The surface that the antibody covered consisted of one face of a helix and the strand beside it, with charged side chains at one side and a largely nonpolar patch between helix and strand. It belonged to an Asp23/Gls24 family envelope stress response protein from Microbacterium sp., possibly represented here by a single domain. All structures and binding effects described below were computed, and none was measured in a laboratory.

Target sequence: MSDLEPLARRVDDALRAVDGVVDVYAARPLAARVLRTTLDADAPLSAVTENTDGLTVEVSIGVTDASPSVDTARRAAIAVGEALGGTPASLTVRVSRVVRDAGAVGAGGVA

Starting antibody Fv: VH: QVQLVQSGAEVKKPGSSVKVSCKASGGTLNFYFVSWVRQAPGQGLEWMGGIIPILGITNYAQKFQGRVTITADESTSTAYMELSSLRSEDTAVYYCAREAYTGGSGALDYWGRGTLVTVSS VL: DIQMTQSPSTLSASVGDRVTITCRASEGINNYLAWYQQKPGKAPKLLIYKASSLYSGVPSRFSGSRSGTEFTLTISSLQPDDFATYYCQQSYSSPWTFGGGTKVEIK

Predicted starting complex, target first:
Amino acid sequence: MSDLEPLARRVDDALRAVDGVVDVYAARPLAARVLRTTLDADAPLSAVTENTDGLTVEVSIGVTDASPSVDTARRAAIAVGEALGGTPASLTVRVSRVVRDAGAVGAGGVA
Amino acid sequence: QVQLVQSGAEVKKPGSSVKVSCKASGGTLNFYFVSWVRQAPGQGLEWMGGIIPILGITNYAQKFQGRVTITADESTSTAYMELSSLRSEDTAVYYCAREAYTGGSGALDYWGRGTLVTVSS
Amino acid sequence: DIQMTQSPSTLSASVGDRVTITCRASEGINNYLAWYQQKPGKAPKLLIYKASSLYSGVPSRFSGSRSGTEFTLTISSLQPDDFATYYCQQSYSSPWTFGGGTKVEIK
Repeated sequence: MSDLEPLARRVDDALRAVDGVVDVYAARPLAARVLRTTLDADAPLSAVTENTDGLTVEVSIGVTDASPSVDTARRAAIAVGEALGGTPASLTVRVSRVVRDAGAVGAGGVA
Repeated sequence: QVQLVQSGAEVKKPGSSVKVSCKASGGTLNFYFVSWVRQAPGQGLEWMGGIIPILGITNYAQKFQGRVTITADESTSTAYMELSSLRSEDTAVYYCAREAYTGGSGALDYWGRGTLVTVSS
Repeated sequence: DIQMTQSPSTLSASVGDRVTITCRASEGINNYLAWYQQKPGKAPKLLIYKASSLYSGVPSRFSGSRSGTEFTLTISSLQPDDFATYYCQQSYSSPWTFGGGTKVEIK
């Protein structure tokens, strides 16, 4: 287990809790990623790698169409930053899917 | 503990521009939404816009679209707000504020002390 | 734009009074509402986030509640330090907007 897999799992968990995020997808659809996900259900979906200037973090999320995407991106970035605990990083957020009828997340009716 | 240190007060002529800085001390702005909020003398609070420095994504109130530019320098944990084509109505205290550590609530918990910008001929 | 209608604009009260300040959102904002206190010459201070969650270090006499699009800040027993102007703020959608403020004054 690399030192970064627990951190990538924390990133995944943090993203799942974000209003407007309905799902988290594999950030790196490379052959190595496919092999890992079919053999290890606990493998992280977000990619966290280390370089000389800090961490590189890549995430892929599905969002509801019931929330403005700028606000969902804001919430996602904050959640990632909290999971990283202040470690210097770059971040790429890809919105890979917009899901209709994702329900009450952030858009639950005010009656 | 994070402190937001803003640049000093400015006196400007109508038609000019002002650029206010907001530096985080003891922490970072990079993963947090940084908002700019102004308050004219004797008036309420008005949100101008903000930035998520790590993504470079800006969001401006429509009232200021075309006159405001919000930027950030990740390496120095500093955000900037530039307001152009200044008018006397732009005389205000300009605050920067960071979103609270509350799961994206949008609540602003760390505020700078404010920068007074006076626009007069 | 979501308008935040805050009432009253001015409130006279005595130490020990129960004080209630109301904000109404022009459309649904879920619980994306914060309350701030501001004293003259100072930056606002966060009191309540997510409509009803007390921010760290804020006295327990402050509370927030929600009923639909109506939000209430309550000070259960007003103290001398509580004479200030109070603002609500929605963060549900851009542009973020503040209520017009409620100045709480000594009666």

Antibody residues are marked VH or VL and numbered sequentially along each chain; unmarked residues belong to the target. Each round was built on, and compared with, the parent sequence, meaning the best design up to that point.

Round 1 combined VH F31L with VL N30H, Y32N and W96E. VH F31 had lain against G81, L84, A89 and L91, and VL W96 against R74. VL Y32 had hydrogen-bonded to D19 and touched R75, while VL N30 had no lasting contact. Predicted affinity fell sharply, and no reliable binding pose emerged. Removing several aromatic contacts at once probably cost too much buried surface.

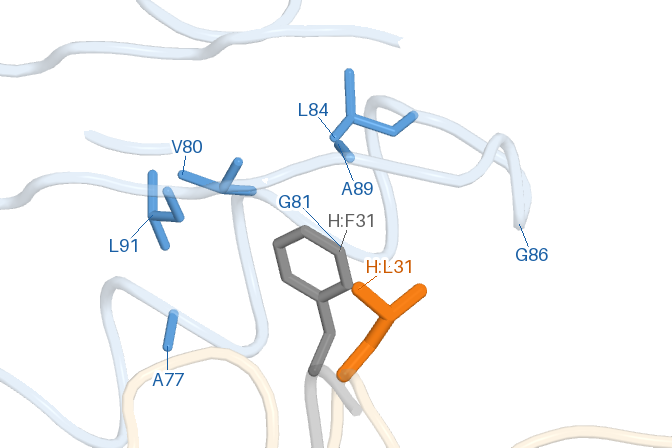
VH F31L is overlaid on the parent's pose near G81, L84, A89 and L91, with the old side chain gray, the new one orange and target residues blue. In every panel, a dashed line is a polar contact in that particular model; a bond that most other predictions lack is treated as absent in the text.

Round 2 introduced VH N59D and G104S. The asparagine had rested on V70, and the glycine backbone had hydrogen-bonded to R74. The variant ranked far worse and could not be placed with confidence. A charge beside nonpolar V70 may have been unfavorable, or serine may have altered the CDR-H3 backbone.

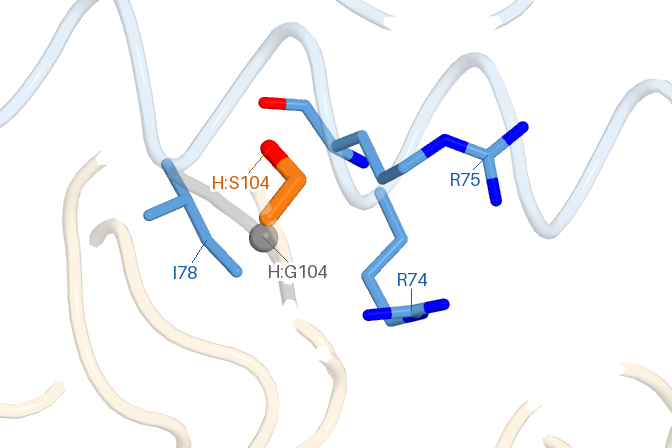
VH G104S is shown with R74, R75 and I78.

In round 3, VH F31E replaced the ring on the nonpolar patch, and VH F33Y added a hydroxyl to a ring lying against R74. The modelled interface deteriorated. The pose shifted, leaving VH E31 only grazing I78 and G86, while VH I54 lost S90 and VH L55 lost A77. VH Y33 touched both R74 and I78, and VL S94 gained hydrogen bonds to D71. These gains apparently did not compensate for uncovering the patch, where a carboxylate would be costly to bury.

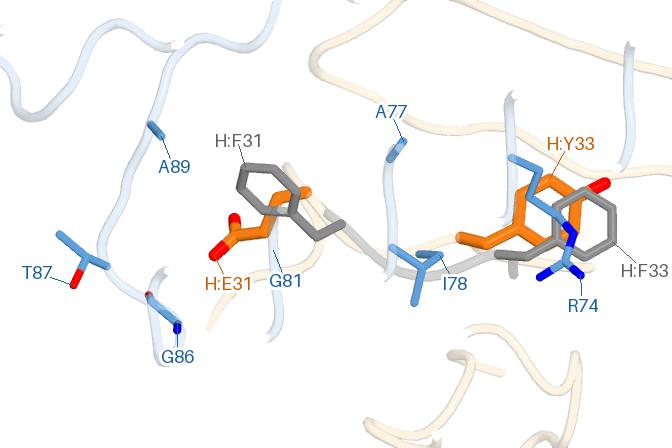
VH F31E and F33Y are shown with R74, I78, G81 and G86.

Round 4 tested VH I52Y, E99W and G104E. All three original residues had met R74: VH I52 by packing, VH G104 through its backbone, and VH E99 through a salt bridge, with additional packing on I78. The predicted effect was strongly negative, with no dependable pose. Losing the arginine's charge partner while crowding it with larger rings was a plausible cause.

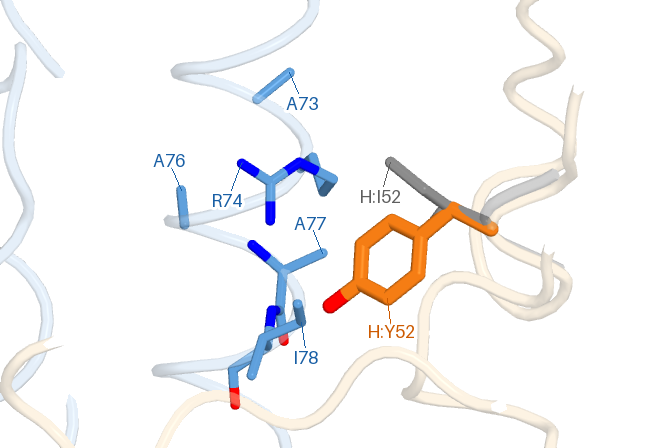
VH I52Y is overlaid on the parent's pose near A73, R74, A77 and I78.

The substitutions of round 5, VH T58A with VL Y55E and P95L, involved residues without persistent target contacts. The variant ranked much worse, and its placement was uncertain. Direct contacts did not explain this, although losing the proline could have reshaped CDR-L3 next to VL W96.

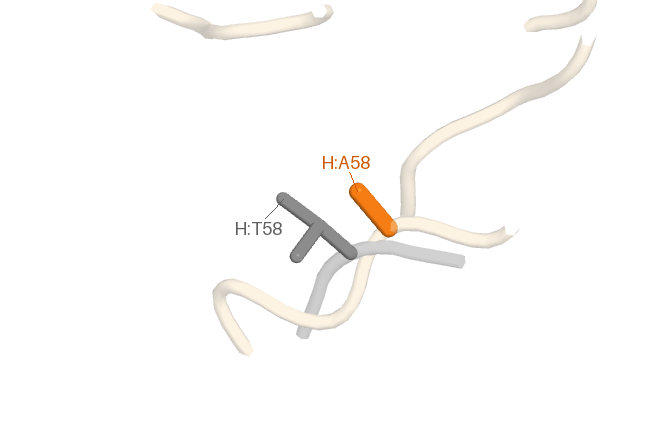
VH T58A is shown, with no target residue close enough to be drawn.

Round 6 joined VH E99Y to VL S91A and S94K. VH E99 had formed the salt bridge with R74, VL S91 had brushed R74 and R75, and VL S94 had brushed D71. Predicted affinity fell steeply, and the model settled on no trustworthy pose. Trading an acid for a neutral ring and adding a lysine probably suited the pair of target arginines poorly.

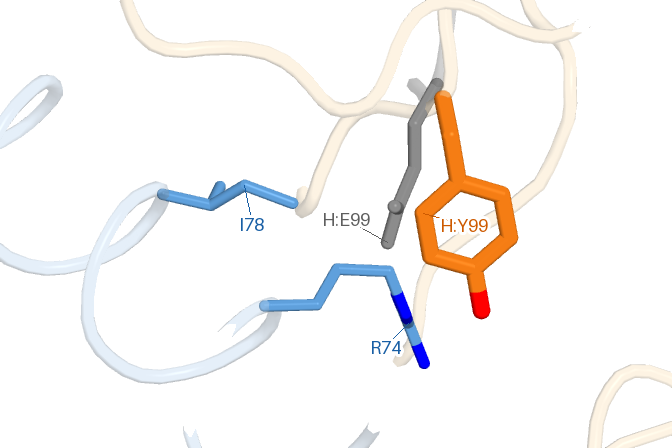
VH E99Y is overlaid on the parent's pose beside R74 and I78.

Round 7 paired VH I54V, at a residue lying on strand residues S90 and L91, with VL S91G, at the serine on the fringe of R74 and R75. The modelled interface improved greatly, and this variant became the parent sequence. VH V54 kept the strand contacts, and the backbone of VL G91 hydrogen-bonded to both arginines. Further hydrogen bonds linked VH N30 to the A89 backbone, and the backbones of VH G104 and VL Y92 to R75. The smaller side chains may have allowed a closer fit, though their contributions were not separated.

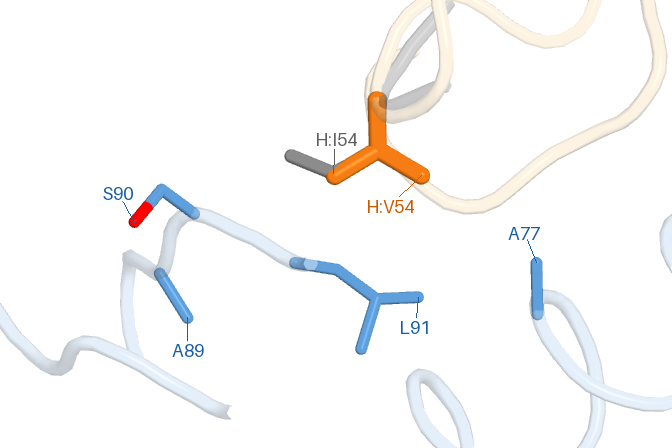
VH I54V is shown with A77, A89, S90 and L91.

Round 8 made the substitutions VH N30Y, F31L and G104A. VH N30 and G104 had supplied the hydrogen bonds to A89 and R75, and VH F31 had covered the patch, now including V80. The variant ranked far worse and yielded no convincing pose. Leucine may have filled the patch less well just as the neighboring hydrogen bond was removed.

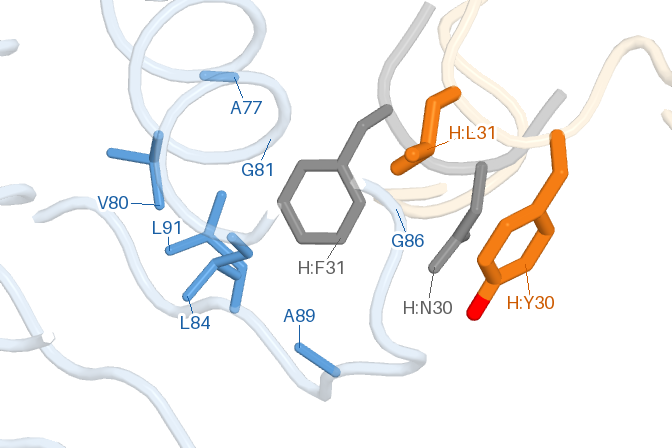
VH F31L and N30Y are shown with V80, G81, L84, A89 and L91.

In round 9, VH F31I altered the same patch contact, and VL Y92I replaced a residue whose backbone bonded to R75. The predicted effect was markedly negative, and the pose was unresolved. Isoleucine preserved hydrophobicity at VH 31, but its branched shape may have been a poor replacement for a flat ring over G81. The VL change could also have contributed.

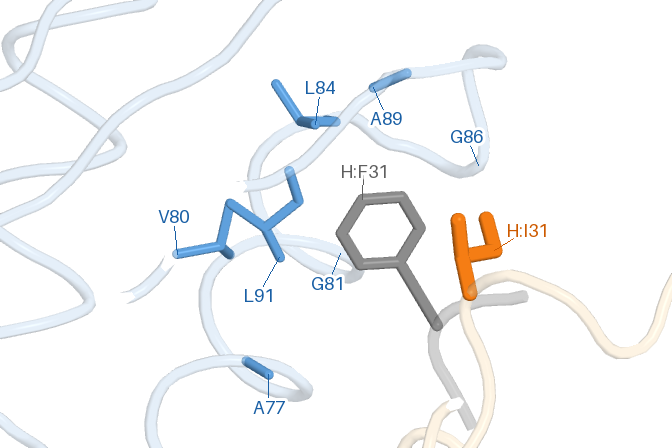
VH F31I is shown with V80, G81, L84, A89 and L91.

Round 10 brought together VH F33V, VH G106A and VL Y32W. VH F33 had leaned on R74, VH G106 had skimmed it, and VL Y32 had bonded to D19 while touching R75. Predicted affinity fell substantially, with no credible pose. Valine probably offered R74 less cover than a ring, and the other substitutions added bulk near the arginines.

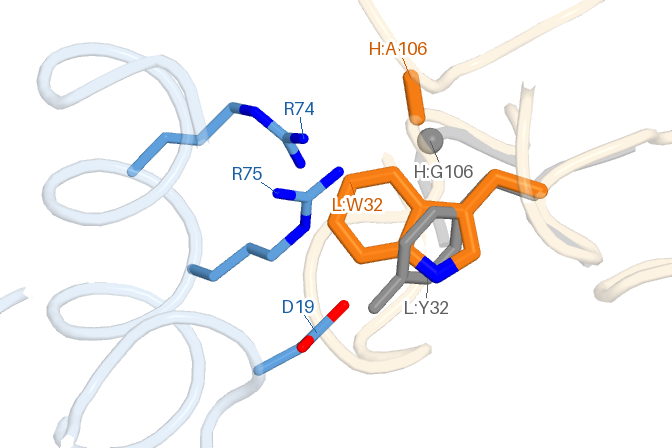
VL Y32W and VH G106A are overlaid on the parent's pose near D19, R74 and R75.

Round 11 comprised VH F31L, VH V54L and VL Y92E, at residues that had respectively covered the patch, met S90 and L91, and bonded to R75 through the backbone. The variant ranked much worse and lacked a well-defined pose. Reshaping both VH contacts along the strand may have outweighed any attraction between the glutamate and R75.

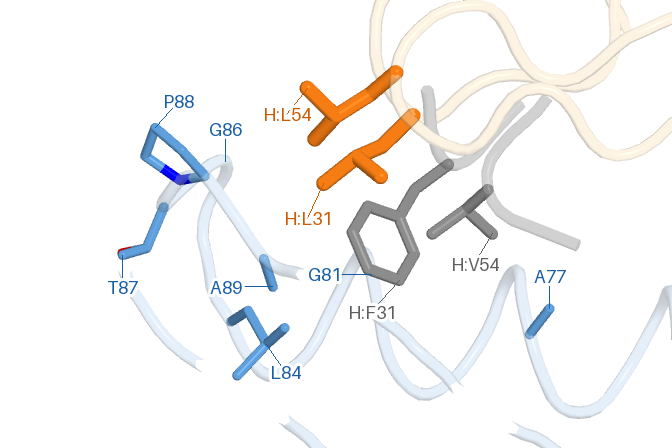
VH F31L and V54L are shown with A77, G81, L84 and A89.

Round 12 changed VH alone, through N30L, F31Y, Y101A and G104R. Besides the patch contact and the hydrogen bonds to A89 and R75, this affected VH Y101, which had spanned I78, G81 and E82. The predicted effect was severely negative, and no pose could be trusted. Lost helix packing, a hydroxyl in the nonpolar patch and a positive charge near R75 were all possible causes.

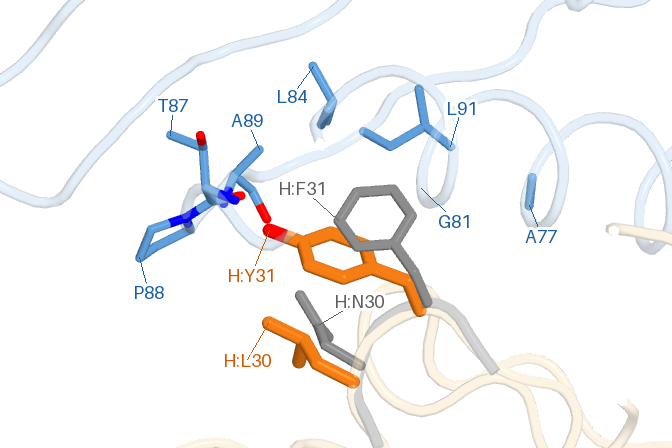
VH F31Y and N30L are overlaid on the parent's pose near G81, L84, A89 and L91.

Round 13 combined VH Y32A and I52T with VL Y32N and G91S, the last restoring the starting residue. VH Y32 had made no regular contact, VH I52 had pressed on R74, VL Y32 had engaged D19 and R75, and VL G91 had bonded to both arginines. Predicted affinity rose, and all four substitutions entered the parent sequence.

VH A32 now lightly touched I78, and VH T52 skimmed R74 and A77. Neither new VL residue held a contact, and the hydrogen bonds from VH N30, VH G104 and VL Y92 disappeared. However, VH L55 gained A73 and VH I57 gained V70. Smaller side chains may have let CDR-H2 settle against the helix, with nonpolar packing outweighing the lost bonds.

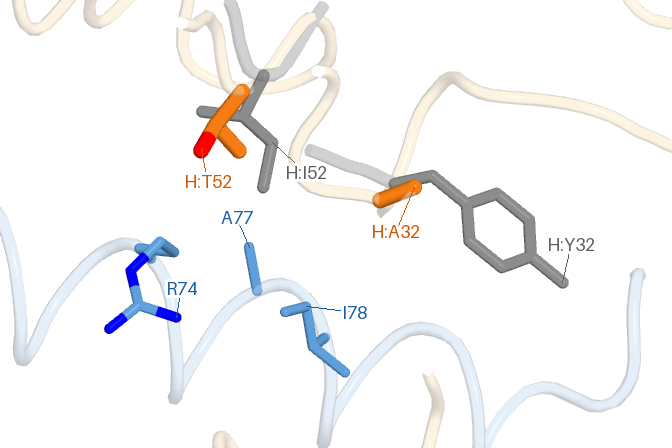
VH I52T and Y32A are shown with R74, A77 and I78.

Round 14 introduced VH T102V, VH G104Y and VL Y55E. Of the original residues, only VH G104 had been in regular reach of the target, grazing R74 and R75. The modelled interface improved, and the variant took over as the parent sequence. VH V102 packed against R75 and made a backbone hydrogen bond to E82, while VH Y101 lost I78. VH Y104 and VL E55 had no sustained contacts. Valine, shaped like threonine but nonpolar, plausibly suited the aliphatic stem of R75, although indirect help from the other substitutions could not be excluded.

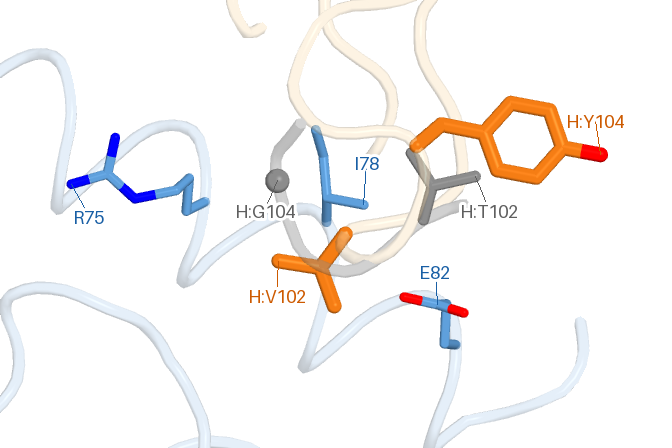
VH T102V and G104Y are shown with R75, I78 and E82.

Round 15 tested VH F31Y with VL Y92S and W96E. VH F31 had still covered the patch and VL W96 had flanked R74, whereas VL Y92 no longer held a contact. The variant ranked far worse, with its pose left in doubt. The added hydroxyl may have fitted the patch poorly, and glutamate, despite its complementary charge, may not have replaced the broad tryptophan surface.

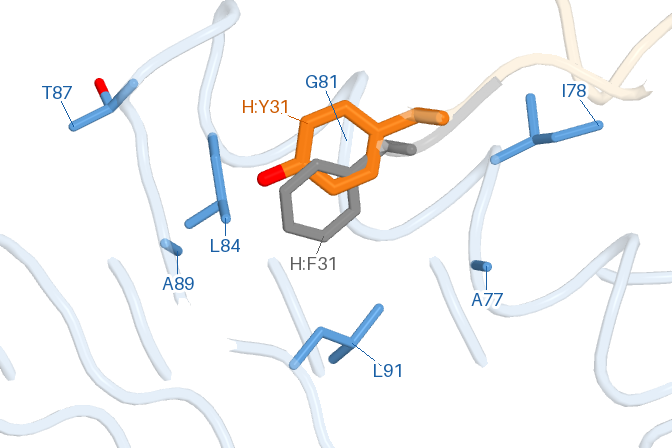
VH F31Y is shown with G81, L84, A89 and L91.

Round 16 restored starting residues through VH T52I, V102T and Y104G and VL E55Y. VH T52 had skimmed R74 and A77, VH V102 had engaged R75 and E82, and the other two had made no stable contact. Predicted affinity fell sharply. VH I52 again packed on R74, VH G104 grazed the arginines and VH Y101 regained I78, but VH T102 held neither R75 nor E82. This supported the value of the round 14 substitutions. Because the variant differed from the round 13 design only at VH 52, the size of the fall also hinted that threonine suited that position better.

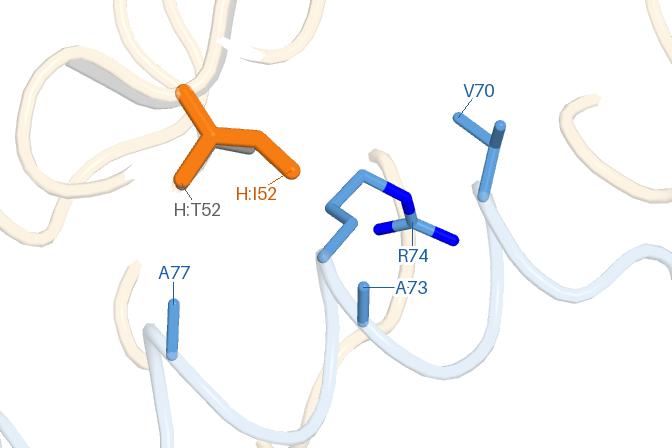
VH T52I is shown with V70, A73, R74 and A77.

The best design overall was that of round 14, which ranked far better than the start and had a confidently modelled interface. It carried VH Y32A, I52T, I54V, T102V and G104Y, together with VL Y32N and Y55E.

Final antibody Fv: VH: QVQLVQSGAEVKKPGSSVKVSCKASGGTLNFAFVSWVRQAPGQGLEWMGGITPVLGITNYAQKFQGRVTITADESTSTAYMELSSLRSEDTAVYYCAREAYVGYSGALDYWGRGTLVTVSS VL: DIQMTQSPSTLSASVGDRVTITCRASEGINNNLAWYQQKPGKAPKLLIYKASSLESGVPSRFSGSRSGTEFTLTISSLQPDDFATYYCQQSYSSPWTFGGGTKVEIK

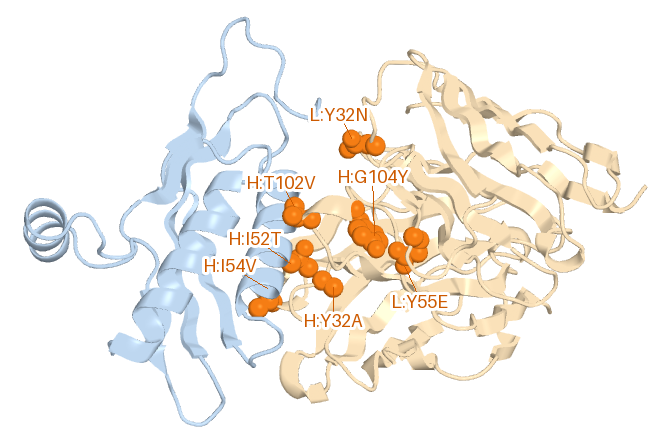
The final complex is shown with the target pale blue, the antibody pale orange and side chains that differ from the start as orange spheres.

Against this target, the predictions favored phenylalanine at VH 31, over V80, G81, L84, A89 and L91. Every variant with leucine, isoleucine, tyrosine or glutamate there ranked worse, although each carried other changes. Around R74 they favored an acid at VH 99, with aromatic rings at VH 33 and VL 96. Aliphatic CDR-H2 residues, VH V54, L55 and I57, covered the strand and adjoining helix, apparently helped by a small residue at VH 52. In CDR-H3, the preferred pair was VH Y101 against E82 and a compact, nonpolar VH V102 against R75.

The changes to avoid, by these predictions, were polar groups in the nonpolar patch, loss of the R74 salt bridge, and removal of the rings around that arginine. Peripheral hydrogen bonds, including those to D19 and A89, appeared expendable. Context also mattered: VL Y32N and Y55E each occurred in both a worse and a better variant, so a poor ranking for a combination did not rule out every substitution in it.